# Nanobody substitutions against a thioredoxin-like fold domain

The target was a thioredoxin-like fold domain-containing protein, possibly a single domain of it, and the binder was a 119-residue nanobody.

Target sequence: MTNIKILTMPGCAHCPEAKELAFKMKEEMPDLMVEVIDVSKHPEVAVQYQLMSAPGIVVNDKLEWAGGVPKENDLREKLKSY

Starting design: QVQLQESGGGLVQAGGSLRLSCAASGSIERFFMMGWYRQAPGKLRELVAAIIISGRAGYADSVKGRFTISRDNAKNTVYLQMNSLKAEDTAVYYCNAIEDEDDKNYPYWGQGTQVTVSS

Here is the predicted structure of the unmutated complex.
């Protein structure tokens, strides 16, 4: 089962877009697990994934993108590779 | 624009302690998260400790139990207490702060302070 975590911070301009993209992928892949985690309330998560800028996009416990939102096709292909 | 200035680095023997300070030019209450990173030659920069405005902190496994991050809002300063130092802690240590401004996160970085742990 593939899991995606969207790591957010307050004031993160691209975090709404990252969340929308993740939920769009869940509509295409109903078994996809989507979590949204505000690292300003969970500093241990920021350290765990070595997040330096939001949004963070974690796929199956690996930080794949940070500081921006991937193109939709790039995220889709990453998710399908599992 | 806020400036961050680290201090407190130096040469210390293994098993010793150092306290790093990160002084901000303005109120640190505007930052929702501050942290300490380190980078040794030939290695990637590593986030070792982070602290949020409530005072809750997170630590990398490599430093857990030995390092403590804390904040003093009255002095606009964040500290990193480093105990039981090891040679592998040798690195340049950077202070980092993240501010919420107009739906953008603005990371601020200090210039770094060298910590050298001799065996």
């Amino acid at each position: 089962m593939t899991n995606i975590k969207i790591l957010t911070m307050p004031g993160c301009a691209h975090c709404p877009e990252a969340k929308e993209l993740a939920f769009k992928m869940k509509e295409e892949m109903p078994d996809l697990m989507v979590e949204v985690i505000d690292v300003s309330k969970h500093p241990e998560v920021a350290v765990q994934y070595q997040l330096m800028s939001a949004p963070g996009i974690v796929v199956n416990d690996k930080l794949e993108w940070a500081g921006g939102v991937p193109k939709e096709n790039d995220l889709r292909e990453k998710l399908k590779s599992y | 624009q806020v400036q961050l200035q680290e201090s407190g680095g130096g040469l210390v023997q293994a098993g010793g302690s150092l306290r790093l300070s990160c002084a901000a030019s303005g109120s640190i209450e505007r930052f929702f998260m501050m942290g300490w990173y380190r980078q040794a030659p030939g290695k990637l920069r590593e986030l070792v400790a982070a602290i949020i405005i409530s005072g809750r902190a997170g630590y990398a496994d490599s430093v857990k139990g030995r390092f403590t991050i804390s904040r003093d809002n009255a002095k606009n300063t964040v500290y990193l207490q480093m105990n039981s130092l090891k040679a592998e802690d040798t690195a340049v240590y950077y202070c980092n702060a993240i501010e919420d401004e107009d739906d953008k996160n603005y990371p601020y970085w200090g210039q770094g302070t060298q910590v050298t742990v001799s065996s």

All structures and outcomes here were computed, so they are predictions of binding and not measurements. Numbering runs sequentially along each chain, without an antibody scheme.

In the starting design, CDR3 residues Ile98, Asp100 and Asp103 met target Met9, Gly11 and Ala13, respectively, along one loop. In CDR1, Phe32 covered target Met9, Pro10 and Ser40, while Met33 reached target Ala46. CDR2 faced a short helix and the loop before it: Ile52 lay against target Ser40, Lys41 and Pro43, and Arg56 touched Pro43 and formed a salt bridge with Glu44.

From the framework, Tyr37 and Trp109 contacted target Met52, while Leu47 met target Val47 and made a backbone hydrogen bond to Gln50. Each candidate was compared with the parent sequence, the best design up to that point.

## 1. G58Q and D103E

G58Q with D103E was predicted to be strongly deleterious. Binder Gly58 had grazed target Pro43, Glu44 and Val47, and binder Asp103 had rested on target Ala13. The candidate had no reliable pose, so neither longer side chain could be singled out.

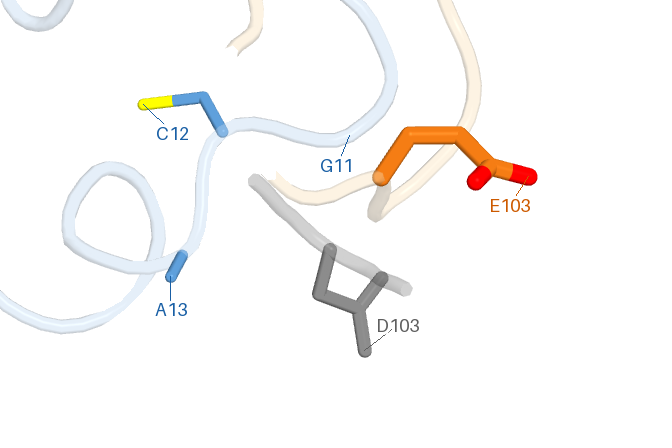
D103E overlaid on the earlier design's pose near target Gly11, Cys12 and Ala13, with the old side chain gray, the new one orange and target residues blue. Here and below, any dashes link polar atoms that lie close in one sampled model; the text goes by what most predictions agree on, which may be fewer bonds.

## 2. I52Y and N105L

Combining I52Y and N105L gave a large predicted loss. Binder Ile52 had fitted against target Ser40, Lys41 and Pro43, whereas Asn105 in CDR3 only brushed target Met9, Ser53 and Ala54. Tyrosine may have been too bulky, but the paired substitutions and uncertain placement left that unresolved.

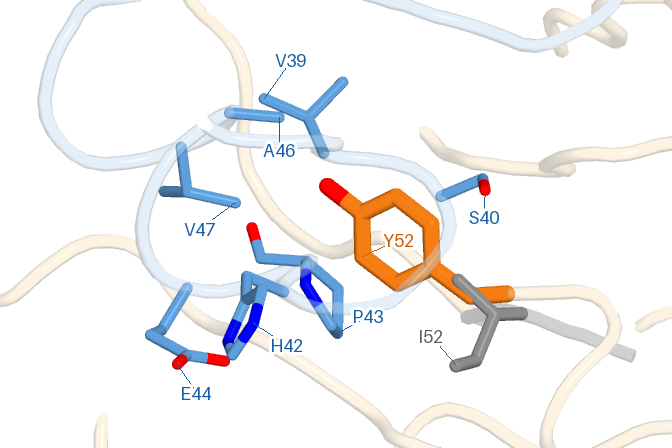
I52Y overlaid on the earlier design's pose near target Ser40, His42 and Pro43.

## 3. R56F and D103E

With R56F and D103E, predicted binding was weaker, and no dependable pose emerged. Phenylalanine could not reproduce the salt bridge from binder Arg56 to target Glu44. That was a plausible cost, although the longer acid at binder position 103 may also have contributed.

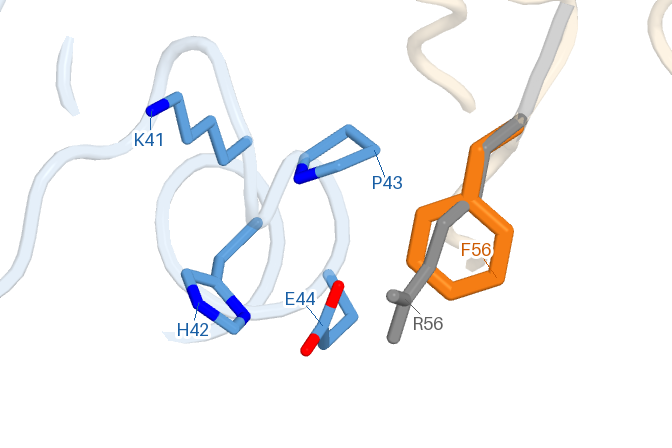
R56F beside target Pro43 and Glu44.

## 4. I52L

I52L alone was predicted to diminish binding. The model no longer placed the nanobody with confidence. Leucine matches isoleucine in size but branches farther from the backbone, suggesting that the fit against target Ser40, Lys41 and Pro43 depended on shape as well as hydrophobicity.

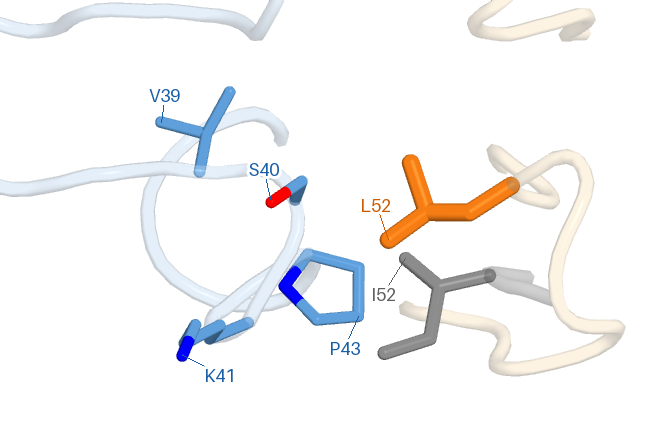
I52L beside target Ser40, Lys41 and Pro43.

## 5. I52Y and D100M

I52Y paired with D100M was predicted to diminish binding sharply. Besides putting a ring at binder position 52, it replaced the CDR3 aspartate next to target Gly11 with a long nonpolar side chain. The pose was unreliable, and the two effects could not be separated.

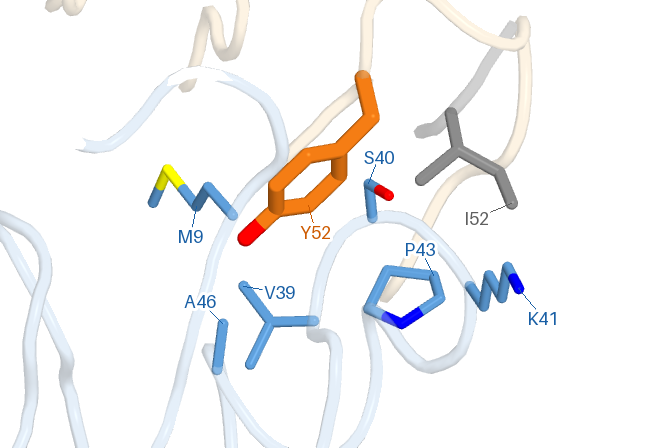
I52Y near target Val39, Ser40, Lys41 and Pro43.

## 6. A57F and D100L

A57F and D100L together were predicted to be deleterious. Binder Ala57 in CDR2 had been at the fringe of target Pro43, and Asp100 against target Gly11. Both became larger and more hydrophobic, but without a credible pose the contacts offered no explanation.

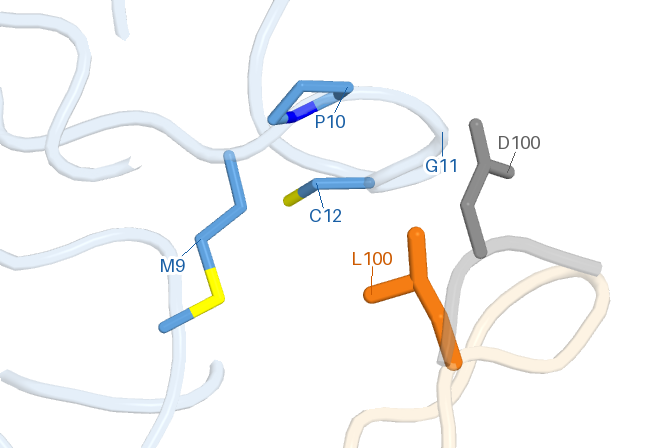
D100L beside target Pro10, Gly11 and Cys12.

## 7. G58V

Predicted binding was far weaker with G58V alone, and the pose became uncertain. Binder Gly58 had made little contact, yet it lay close to target Pro43, Glu44 and Val47. A side chain may have crowded that helix, or CDR2 may have needed glycine's backbone freedom.

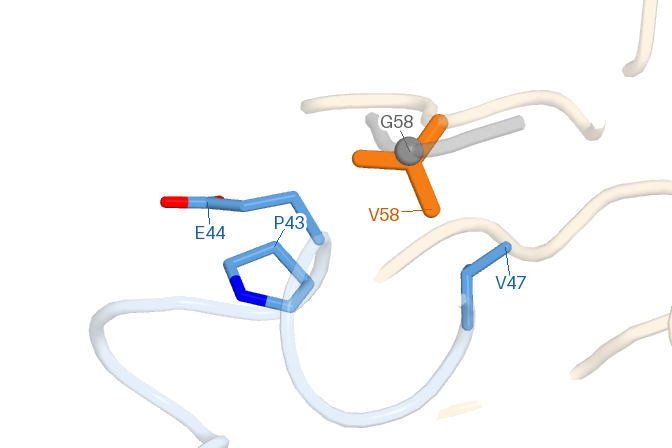
G58V facing target Pro43, Glu44 and Val47.

## 8. F32H and K104R

F32H with K104R was predicted to be neutral. The more polar His32 kept target Pro10 but gave up Met9 and Ser40. In CDR3, Lys104 had skimmed target Ala13, Arg104 found no steady partner, and Asp103 also left Ala13. These contacts seemed dispensable, but with no predicted gain the parent sequence stayed.

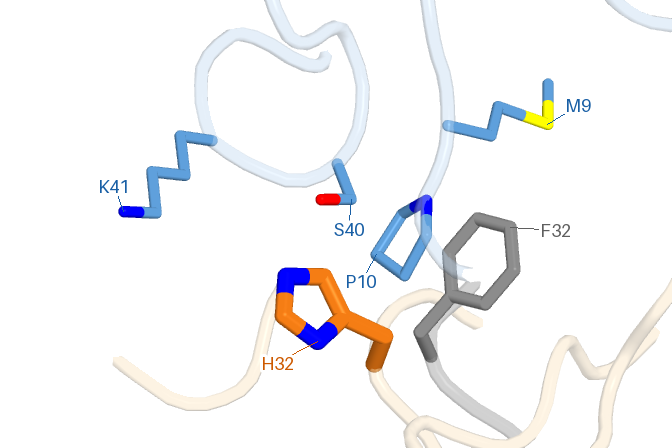
F32H near target Met9, Pro10 and Ser40.

## 9. R56S and G58E

A large predicted loss followed R56S and G58E, with no trustworthy pose. Serine removed the binder's positive partner for target Glu44, while glutamate added bulk and negative charge near that same acid. Either could have been responsible.

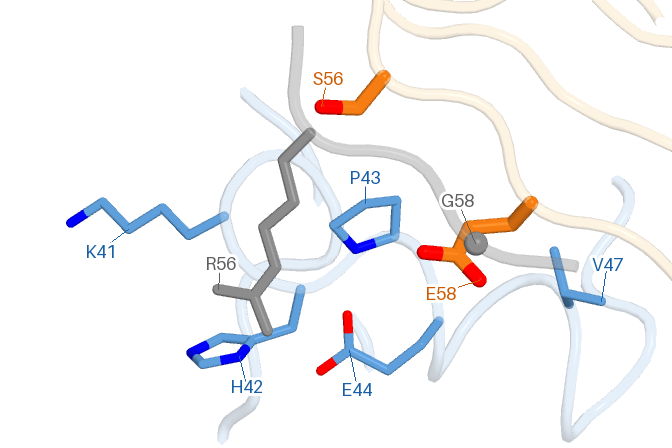
R56S and G58E near target Pro43, Glu44 and Val47.

## 10. F32I and K104N

F32I with K104N was predicted to be beneficial. The smaller Ile32 retained only target Ser40, while binder Asn104 formed a backbone-to-backbone hydrogen bond with target Gly11. Binder Asn105 now lay against target Met9 and hydrogen-bonded to the Pro10 backbone.

Binder Asp103 lost target Ala13, and Trp109 lost target Met52. Closer pairing of CDR3 with the target loop may have outweighed those losses, though neither substitution could take sole credit. Both entered the parent sequence.

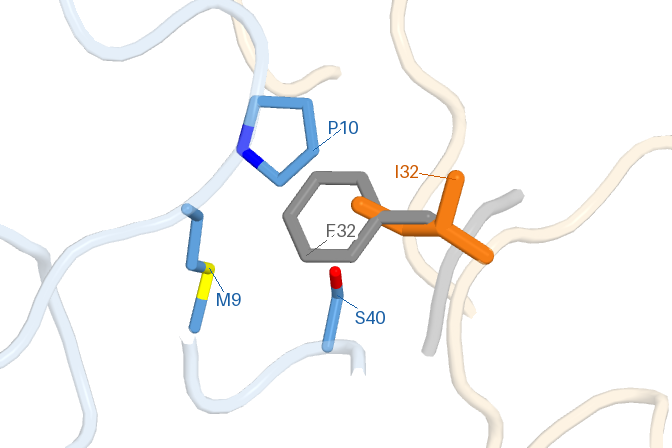
F32I near target Met9, Pro10 and Ser40.

## 11. I52Y and A57V

On the new parent sequence, I52Y and A57V made predicted binding much weaker. Both enlarged binder side chains near target Pro43, and no convincing pose was found. Every tyrosine candidate at position 52 had fared badly, consistent with crowding, though each carried another substitution.

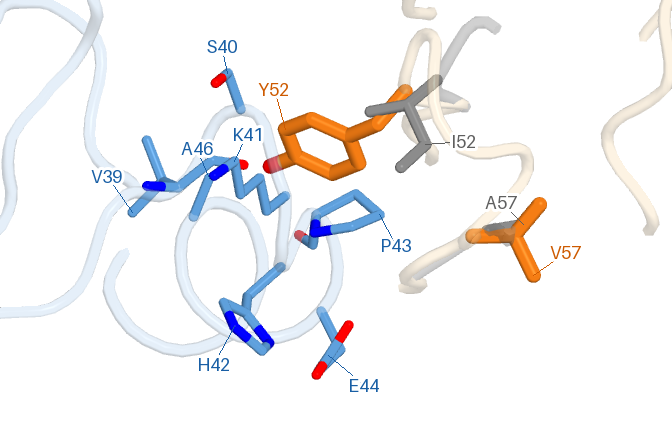
I52Y and A57V overlaid on the earlier design's pose near target Ser40, Lys41 and Pro43.

## 12. D100S and N105L

D100S and N105L were predicted to boost binding. Binder Asp100 had by now settled against target Pro10; serine kept that contact and added a hydrogen bond to its backbone. Leu105 gave up asparagine's bond to the same backbone but spread across target Met9, Gly11 and Cys12.

The pair appeared to divide the work, with a small hydroxyl bonding and a hydrophobic side chain covering the loop. Both were carried forward. N105L had also appeared in candidate 2, so that predicted loss may have reflected I52Y or the different parent sequence.

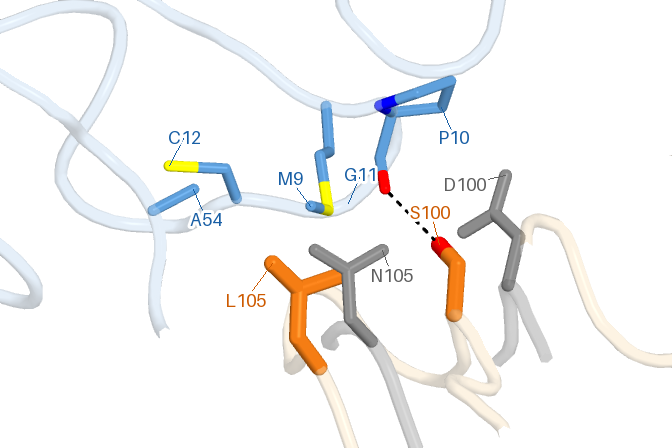
N105L and D100S beside target Met9, Pro10, Gly11 and Cys12.

## 13. P107Y

P107Y produced a predicted gain. Binder Pro107 in CDR3 had no lasting target contact, whereas tyrosine lay against target Ser53 and hydrogen-bonded to the Ala54 backbone. Binder Trp109 also regained target Met52. A long ring with a polar tip seemed to suit this loop, and the substitution joined the parent sequence.

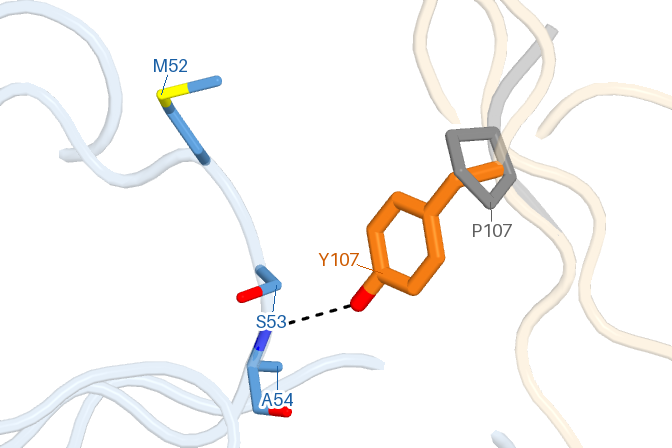
P107Y beside target Met52, Ser53 and Ala54.

## 14. Y59N and I98L

Y59N with I98L was predicted to be deleterious. Locally little changed: binder position 59 in CDR2 still grazed target Val47, and Leu98 still met target Met9. Binder Arg56 gained a hydrogen bond to target His42, and Ser100 gained contact with target Pro10.

However, binder Tyr107 lost both Ser53 and Ala54 on the target, and Trp109 lost Met52. These indirect losses probably mattered more, though which substitution caused them was unclear.

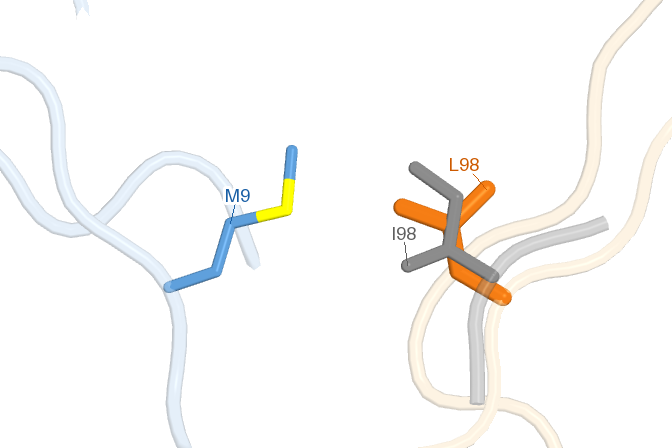
I98L beside target Met9.

## 15. I52T and L105T

Predicted binding was far weaker with I52T and L105T. Binder Thr52 kept target Ser40 and Pro43 but lost Lys41. Thr105 traded leucine's coverage of target Met9, Gly11 and Cys12 for a hydrogen bond to the Gly11 backbone.

Binder Ser100 also bonded to that backbone and gained contact with target Pro10, while binder Met33 lost target Val39 and Ala46. The new hydrogen bonds apparently could not compensate for the lost nonpolar contact.

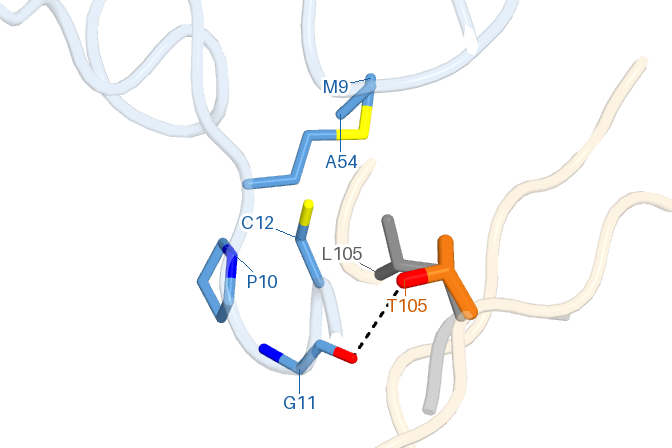
L105T near target Met9, Gly11 and Cys12.

## 16. Y107L

Y107L was predicted to diminish binding. Binder Leu107 only brushed target Met52, losing tyrosine's contact with Ser53 and its bond to the Ala54 backbone. As with proline, hydrophobicity without the ring and hydroxyl seemed insufficient.

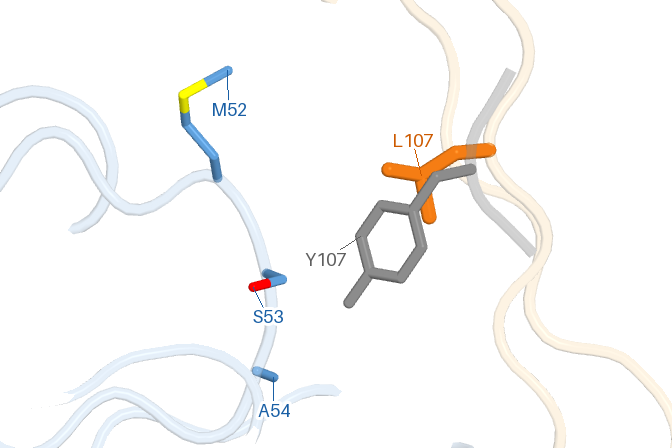
Y107L near target Met52, Ser53 and Ala54.

## The resulting design

Candidate 13 was best overall, carrying F32I, D100S, K104N, N105L and P107Y. Its predicted binding was far stronger than the starting design's, and its interface was modelled with confidence.

Final sequence: QVQLQESGGGLVQAGGSLRLSCAASGSIERFIMMGWYRQAPGKLRELVAAIIISGRAGYADSVKGRFTISRDNAKNTVYLQMNSLKAEDTAVYYCNAIESEDDNLYYYWGQGTQVTVSS

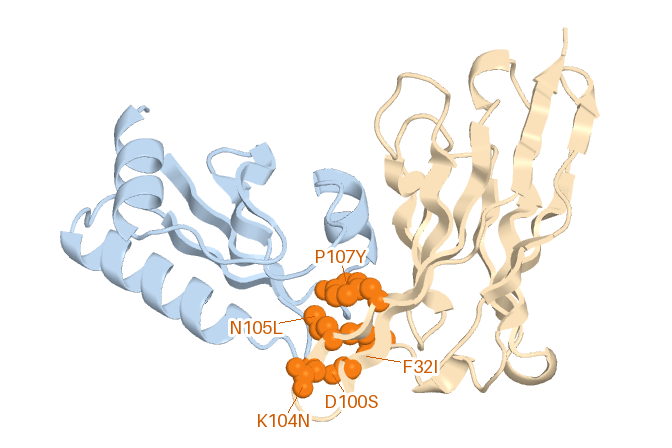
The whole final complex, with the target pale blue, the binder pale orange and side chains differing from the start as orange spheres.

## What this target wants from a binder

Along the target loop from Met9 to Cys12, the predictions favored a CDR3 combining backbone hydrogen bonds with nonpolar cover. Binder Ser100 and Asn104 supplied the bonds, and Ile98 and Leu105 the cover, with CDR1's Ile32 bridging target Met9 and Ser40. These preferences came from paired substitutions. Binder Tyr107, tested alone, was favored over proline and leucine beside target Ser53 and Ala54.

Around the target helix, the predictions favored keeping the original CDR2: branched, hydrophobic Ile52, small Ala57, Gly58 with no side chain, and positive Arg56 opposite target Glu44. Evidence was most direct for Ile52 and Gly58. The rest of the modelled interface relied on hydrophobic binder residues, with Met33 against target Val39, Pro43 and Ala46, Leu47 against target Val47, and Tyr37 and Trp109 against target Met52.

The predictions argued against adding bulk to CDR2, reshaping Ile52, removing the salt bridge, or exchanging broad nonpolar contacts for small polar side chains.